# Side-chain swaps in a nanobody against an HNH nuclease domain

The starting design is a 122-residue nanobody modelled against an HNH nuclease domain-containing protein from Eubacteriales.

Target sequence: MEAEFNYDLEGSTSTILETERIVKIRKPNKKIGDNLKLLYGYRCQICGQLIGEEFGSHIVEAHHIDYFVSSLNNDASNQLIVCPNHHSIIHDTNPVFDRRRLLYIYKNGLEQKLILNQHLYKARR

Starting nanobody: QVQLVETGGGLVQAGGSLRLSCAASGNTSGINSMGWYRQAPGKQRELVAAIVIDGSAFYADSVQGRFTISRDNAKNAVYLQMNSLTPEDTAVYFCNALRLGSSSSRDIGIYWGQGTQVTVSS

Here is the predicted structure of the unmutated complex.
Amino acid sequence: MEAEFNYDLEGSTSTILETERIVKIRKPNKKIGDNLKLLYGYRCQICGQLIGEEFGSHIVEAHHIDYFVSSLNNDASNQLIVCPNHHSIIHDTNPVFDRRRLLYIYKNGLEQKLILNQHLYKARR
Amino acid sequence: QVQLVETGGGLVQAGGSLRLSCAASGNTSGINSMGWYRQAPGKQRELVAAIVIDGSAFYADSVQGRFTISRDNAKNAVYLQMNSLTPEDTAVYFCNALRLGSSSSRDIGIYWGQGTQVTVSS
Repeated sequence: MEAEFNYDLEGSTSTILETERIVKIRKPNKKIGDNLKLLYGYRCQICGQLIGEEFGSHIVEAHHIDYFVSSLNNDASNQLIVCPNHHSIIHDTNPVFDRRRLLYIYKNGLEQKLILNQHLYKARR
Repeated sequence: QVQLVETGGGLVQAGGSLRLSCAASGNTSGINSMGWYRQAPGKQRELVAAIVIDGSAFYADSVQGRFTISRDNAKNAVYLQMNSLTPEDTAVYFCNALRLGSSSSRDIGIYWGQGTQVTVSS
């Protein structure tokens, strides 16, 4: 039996979770998020900011667009690279990501486009 | 602005090789990454490979070990060596470049080539 460790990709310190009854658990593919960070030069896809470089730090986070509890989709098509500010705004306000236009729609009617996008494609509908 | 021109596409038999080239011209200072994407008929465009100015390279799982991306920063060119080609690699291949400014700059540019057809016959 194999145990797979689950890494927390939401910006907390890494936590390794191992269950006694080992079932192969699908876990987030950290490599996809890390590759996307490099692709965007560690900038936020929403605001374009590069934060922390002057201190030798890269603080962007890989955000899962479809964030339902039962979803373990780690494909690049379900991830965005965002700064901590926008990551927190998205979690706090729970906007809808419109796959047809590649933008967030907030409850107050504001729409927020991505400044950077080299990996997402528009849905037909 | 940045213009991207792809060359090297064509028809090749399965098991064969092709080398794609993409040259960037215009305002090329600040190009952070260049890459190749592909789109097969009826399918979504997918990342094939990308290379950052520091030489770090990234590959889709489906091409890992068969394709090699390389970059000539002096020429602002990127190359994709495609070996062991299969019919599933048939697609239009697009060159892409991401141009970045200073850390707080809004001088960000995303540029695409027109694409080059790669056809792999069985």

Residues are numbered sequentially along each chain, without an antibody numbering scheme. The nanobody's CDR1 and CDR2 meet the helical target residues N35, L38 and L39. CDR3 stretches across target Y40 and the loops carrying R43, L50 and L116 to Q118, while the framework reaches target Q118 and Y121.

All structures and binding effects here are computed, not measured. Each step alters the template, meaning the best design so far, and is compared with it.

## Step 1: R106K

Problem: Can lysine stand in for arginine in CDR3?

Solution: R106K is predicted to bind more weakly. The charge is kept, yet the variant has no reliable pose. Binder R106 has no consistent target contact, so contacts leave the loss unexplained.

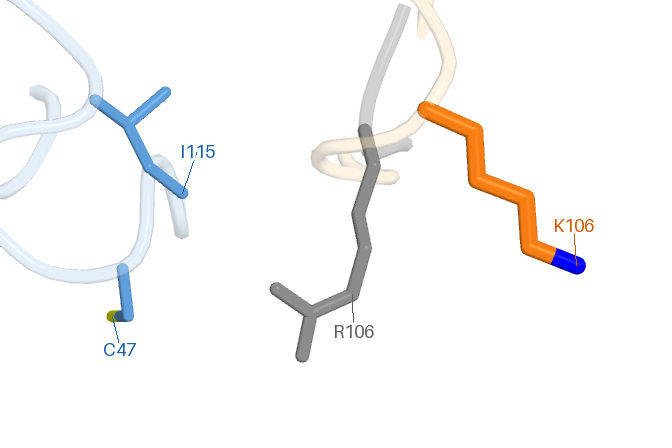
R106K near target C47 and I115, with the old side chain gray, the new one orange and target residues blue. Only one of the repeated predictions is pictured each time, with dashes for its possible hydrogen bonds; only those that persist from model to model count as bonds in the text.

## Step 2: L100F

Problem: What does an aromatic ring do at CDR3 position 100?

Solution: L100F is predicted to strengthen binding and becomes the template. Leucine rests against target R43, whereas phenylalanine also reaches Y40 and G41, probably because its flat ring covers more surface. The pose shifts, and binder Q44 gains a hydrogen bond to the backbone of target K122.

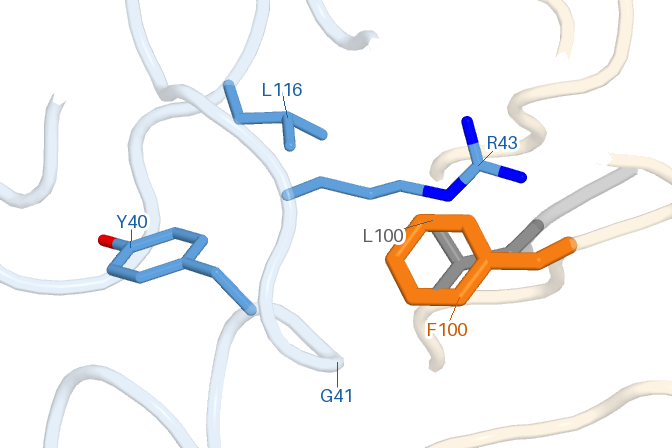
L100F with target Y40, G41, R43 and L116.

## Step 3: N32V

Problem: How does valine fare in CDR1?

Solution: N32V ranks far lower. In the template, binder N32 hydrogen-bonds to the backbone of target L38 and L39. Valine's side chain cannot, which may be why no dependable pose emerges.

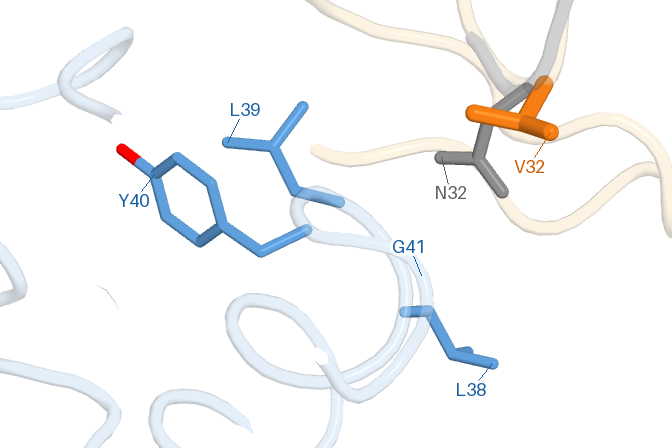
N32V laid onto the template's pose, with target L38, L39, Y40 and G41.

## Step 4: F100Y

Problem: What if the ring at 100 carries a hydroxyl?

Solution: F100Y is predicted to bind much worse, and its placement is uncertain. Phenylalanine lies against target Y40, G41 and R43, where an added hydroxyl may lack room or a partner.

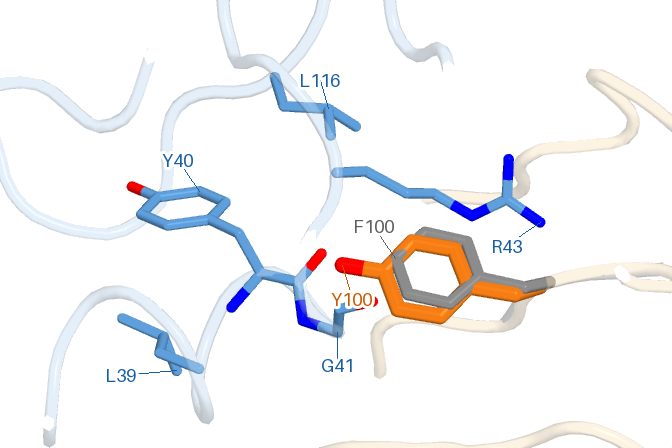
F100Y with target L39, Y40, G41, R43 and L116.

## Step 5: N96L

Problem: Does leucine suit the base of CDR3?

Solution: N96L underperforms badly in silico, with no convincing pose. Binder N96 hydrogen-bonds to target Q118. Leucine is similar in size but nonpolar, so the lost bond is a likely cause.

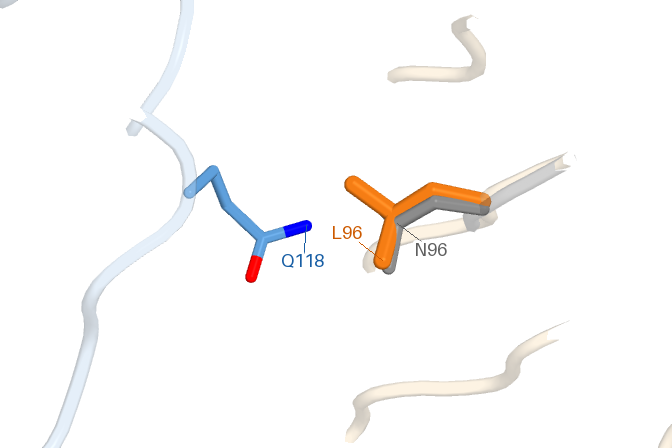
N96L laid onto the template's pose, with target Q118.

## Step 6: N32L

Problem: Is leucine a better match than valine for CDR1 position 32?

Solution: N32L also ranks far below the template and finds no settled pose. Leucine resembles asparagine in shape, which suggests that the amide's bonds to the backbone of target L38 and L39 are what matter.

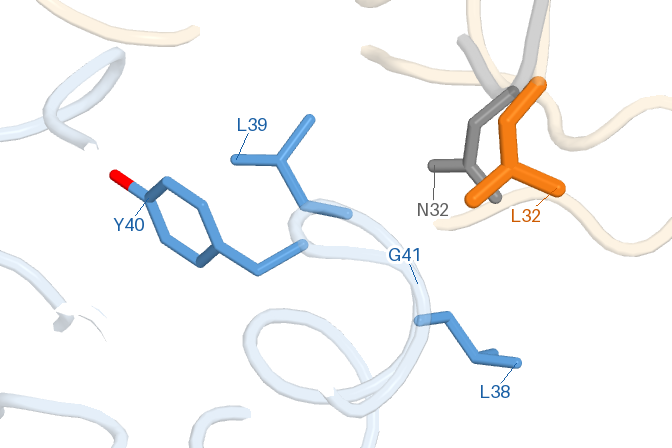
N32L with target L38, L39, Y40 and G41.

## Step 7: A50G and I108V

Problem: What happens when CDR2 and CDR3 each lose a methyl group?

Solution: A50G with I108V is predicted to weaken binding sharply, leaving the pose in doubt. Binder A50 only grazes target L39, while I108 sits against target R43, G48 and L116. Neither swap can be blamed individually.

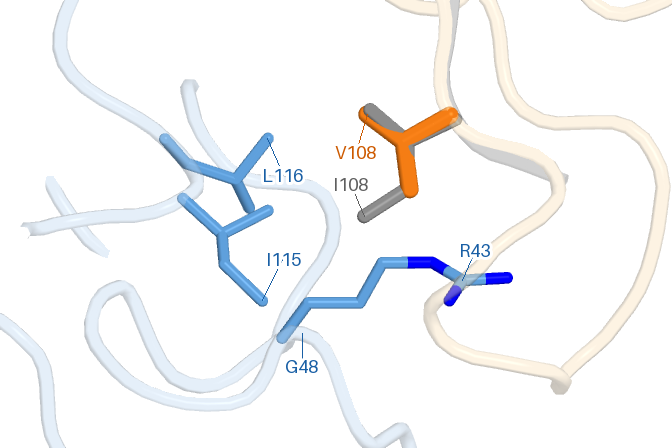
I108V with target R43, G48, I115 and L116.

## Step 8: I108W

Problem: How does a large ring fare at CDR3 position 108?

Solution: I108W ranks much lower, and the complex cannot be modelled with confidence. Tryptophan may be too bulky for the space isoleucine fills among target R43, G48 and L116.

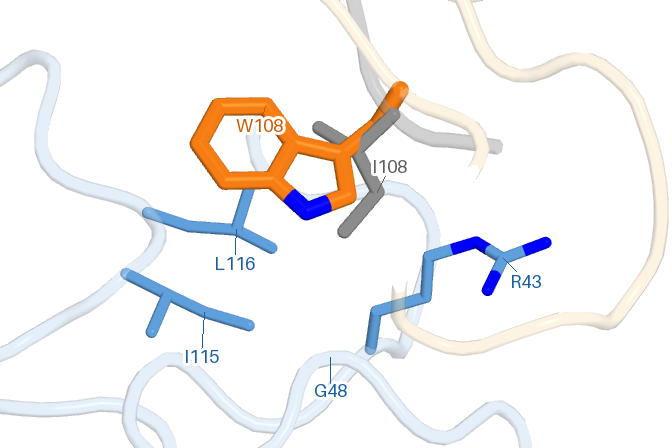
I108W with target R43, G48, I115 and L116.

## Step 9: N32L and I108H

Problem: What comes of pairing leucine in CDR1 with histidine in CDR3?

Solution: N32L with I108H is predicted to bind far more weakly, without a reliable pose. It removes the amide that bonds to target L38 and L39 and replaces a nonpolar contact with a polar ring. N32L alone already ranks far lower, so histidine's effect is unknown.

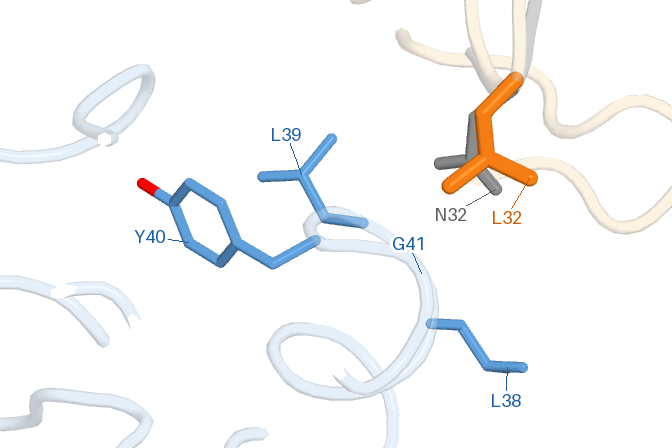
N32L with target L38, L39, Y40 and G41.

## Step 10: I108M

Problem: Can flexible methionine replace isoleucine at 108?

Solution: I108M underperforms in silico, and its pose is uncertain. Methionine is hydrophobic but longer and unbranched, so shape may matter beside target R43, G48 and L116.

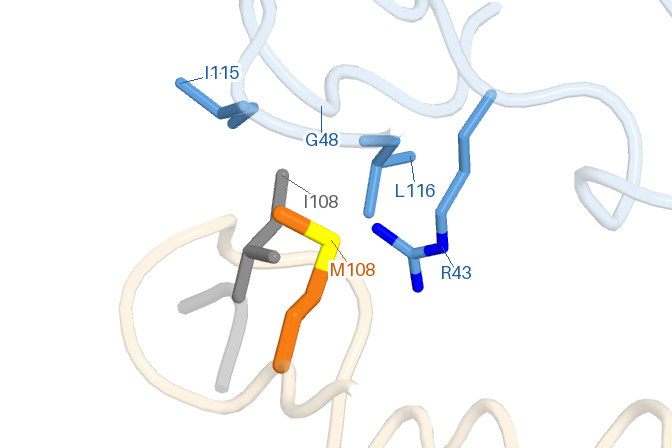
I108M with target R43, G48, I115 and L116.

## Step 11: D54N and I108V

Problem: How does removing a CDR2 charge combine with valine at 108?

Solution: D54N with I108V is predicted to bind more tightly, and both enter the template. Binder position 54 only brushes target L38, before and after. V108 leaves target R43 and G48, keeps L116 and adds I115.

The pose shifts. Backbone hydrogen bonds to target R43 pass from binder S103 and S104 to G101 and S105. Binder S103 also loses its bond to target L50, while R106 settles against target G48. Neither swap can claim the gain alone.

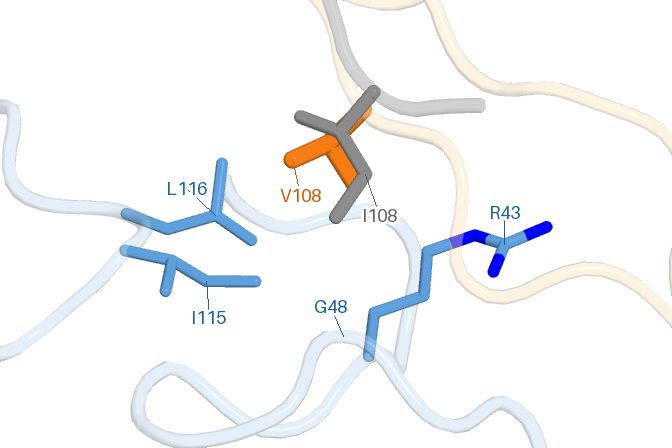
I108V with target R43, G48, I115 and L116.

## Step 12: F100M

Problem: Can methionine take the ring's place at 100?

Solution: F100M ranks far lower and yields no trustworthy pose. Binder F100 now touches target Y40, G41, R43 and L116, and a flexible chain probably cannot reproduce its broad face.

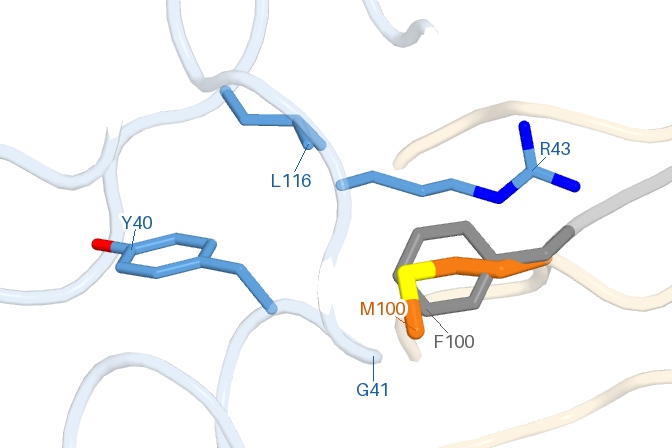
F100M laid onto the template's pose, with target Y40, G41, R43 and L116.

## Step 13: S102D and S103H

Problem: How does CDR3 respond to larger polar residues in place of two serines?

Solution: S102D with S103H is predicted to bind much worse. Binder S102's backbone bonds to target R43, and S103 skims target R43, L50 and E53. Neither replacement holds a lasting contact. Binder F58 gains target L39, but R106 loses target G48 and V108 loses I115, suggesting that the pair disturbs the loop.

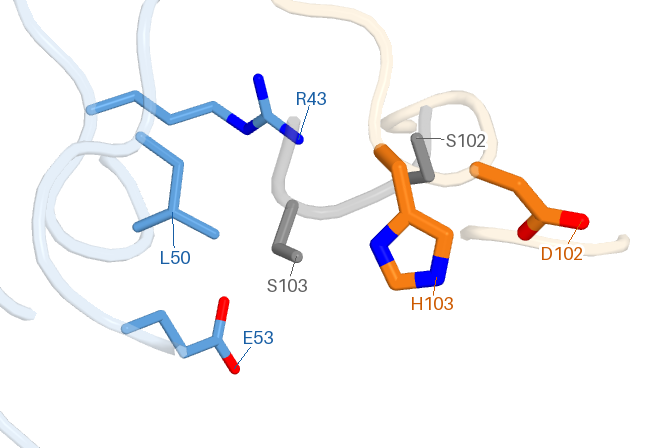
S102D and S103H with target R43, L50 and E53.

## Step 14: R106E

Problem: What does reversing the charge at CDR3 position 106 do?

Solution: R106E underperforms heavily in silico. Arginine now lies along target C47, G48 and Q49, whereas glutamate hardly reaches target R43. The pose shifts, and despite new packing by binder S104 and V108, G101 and S102 lose their backbone bonds to target R43. Since lysine also ranked lower, positive charge alone seems insufficient.

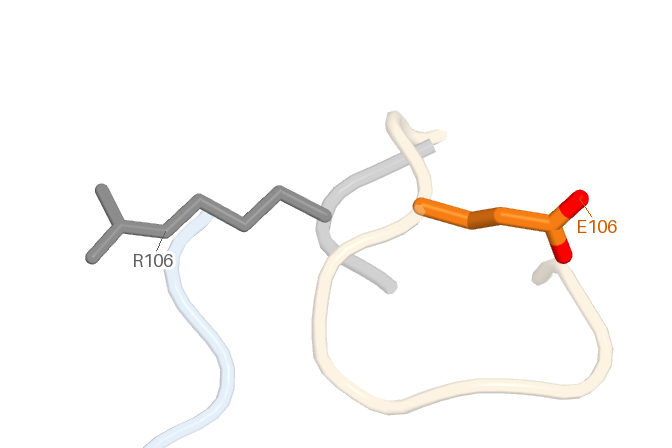
R106E, with the old binder laid onto the new pose and no target residue close enough to draw.

## Step 15: F100L

Problem: What if position 100 returns to leucine?

Solution: F100L is predicted to weaken binding greatly, with no clear pose. This agrees with step 2: leucine probably covers too little of the patch formed by target Y40, G41, R43 and L116.

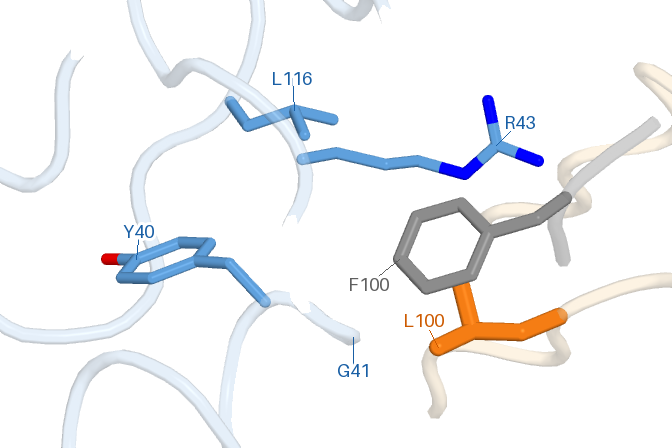
F100L with target Y40, G41, R43 and L116.

## Step 16: F100I

Problem: Does isoleucine's branching make a difference at 100?

Solution: F100I ranks far below the template, again with a doubtful pose. The patch around target Y40 and R43 appears to prefer a plain aromatic ring to any aliphatic chain tried.

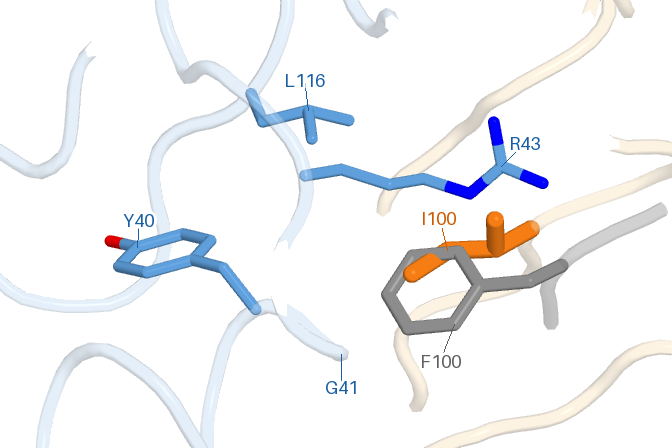
F100I with target Y40, G41, R43 and L116.

## Step 17: V52A

Problem: What does a smaller side chain do at CDR2 position 52?

Solution: V52A is predicted to bind better and joins the template. Valine contacts target L38, but alanine contacts both L38 and L39, perhaps because less bulk lets the helix approach.

As the pose shifts, binder S33 packs against target L39 and binder L47 against Q118. Binder Y37 trades its contacts with target Q118 for a bond to the N117 backbone, and Q44 loses its bond to the target K122 backbone.

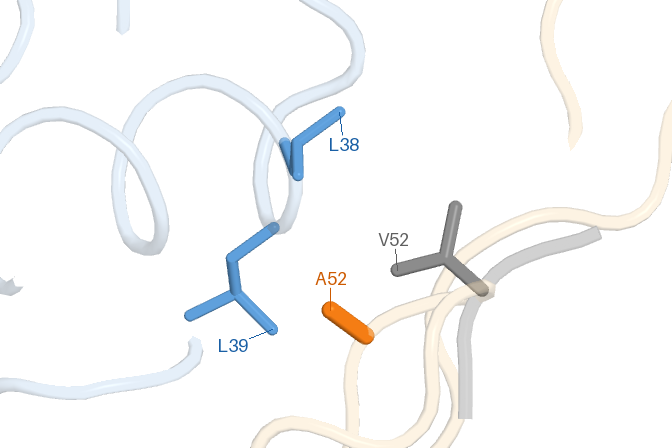
V52A with target L38 and L39.

## Step 18: A50G

Problem: How does glycine at CDR2 position 50 fare on its own?

Solution: A50G outperforms the template in silico and is kept. Alanine presses on target Q118, while glycine only grazes L39 and Q118. Binder L47 gains contact with target L120, and D61 with target Y121, so removing the methyl may let the framework settle closer. The same swap was part of the losing pair in step 7, so its partners or template seem to matter.

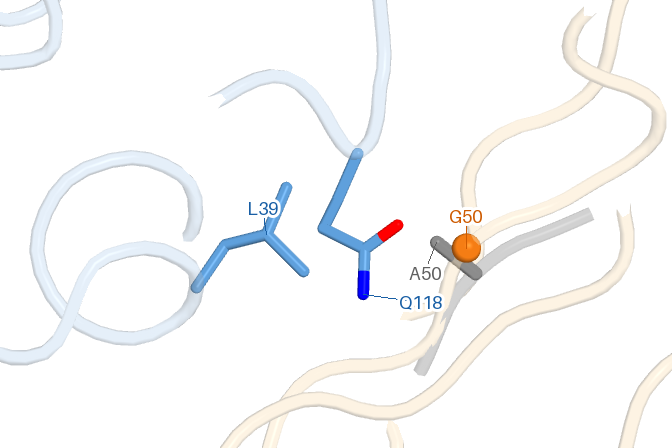
A50G with target L39 and Q118.

## The resulting design

The best design carries A50G, V52A, D54N, L100F and I108V. It ranks far above the start, and its interface is predicted with confidence.

Final nanobody: QVQLVETGGGLVQAGGSLRLSCAASGNTSGINSMGWYRQAPGKQRELVAGIAINGSAFYADSVQGRFTISRDNAKNAVYLQMNSLTPEDTAVYFCNALRFGSSSSRDVGIYWGQGTQVTVSS

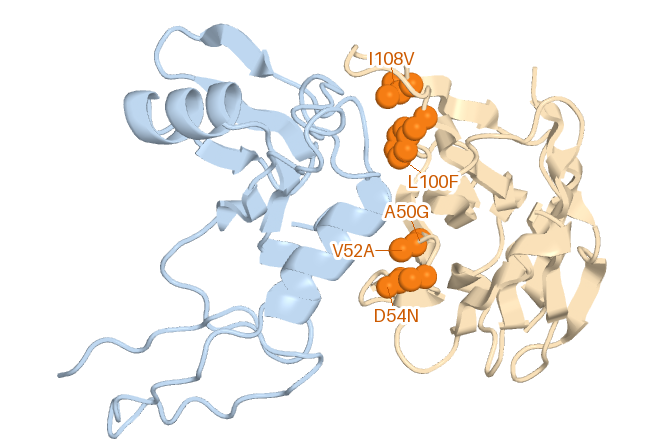
The final complex, with the target pale blue, the binder pale orange and side chains that differ from the start as orange spheres.

## What this target wants

Against target Y40, G41 and R43, the predictions favor phenylalanine at binder position 100 over tyrosine, methionine, leucine or isoleucine. They also favor keeping CDR3's glycine and serine stretch, whose backbone bonds to target R43 and Q49, and R106, which ends up bonded to target C47 and Q49. Position 108 appears to suit a compact, branched side chain rather than tryptophan or methionine.

Facing target L38 and L39, small residues at binder 50 and 52 rank best. In the final model, binder F58 covers the helix, N54 and S56 bond to target N35, and framework L47 and D61 engage target Q118 to Y121. Binder R38 lies near target R124, a possible charge repulsion left untested.

The predictions also favor asparagine at binder 32 and 96. Avoid hydrophobic replacements there, as they give up hydrogen bonds modelled to the target's helix backbone and to Q118.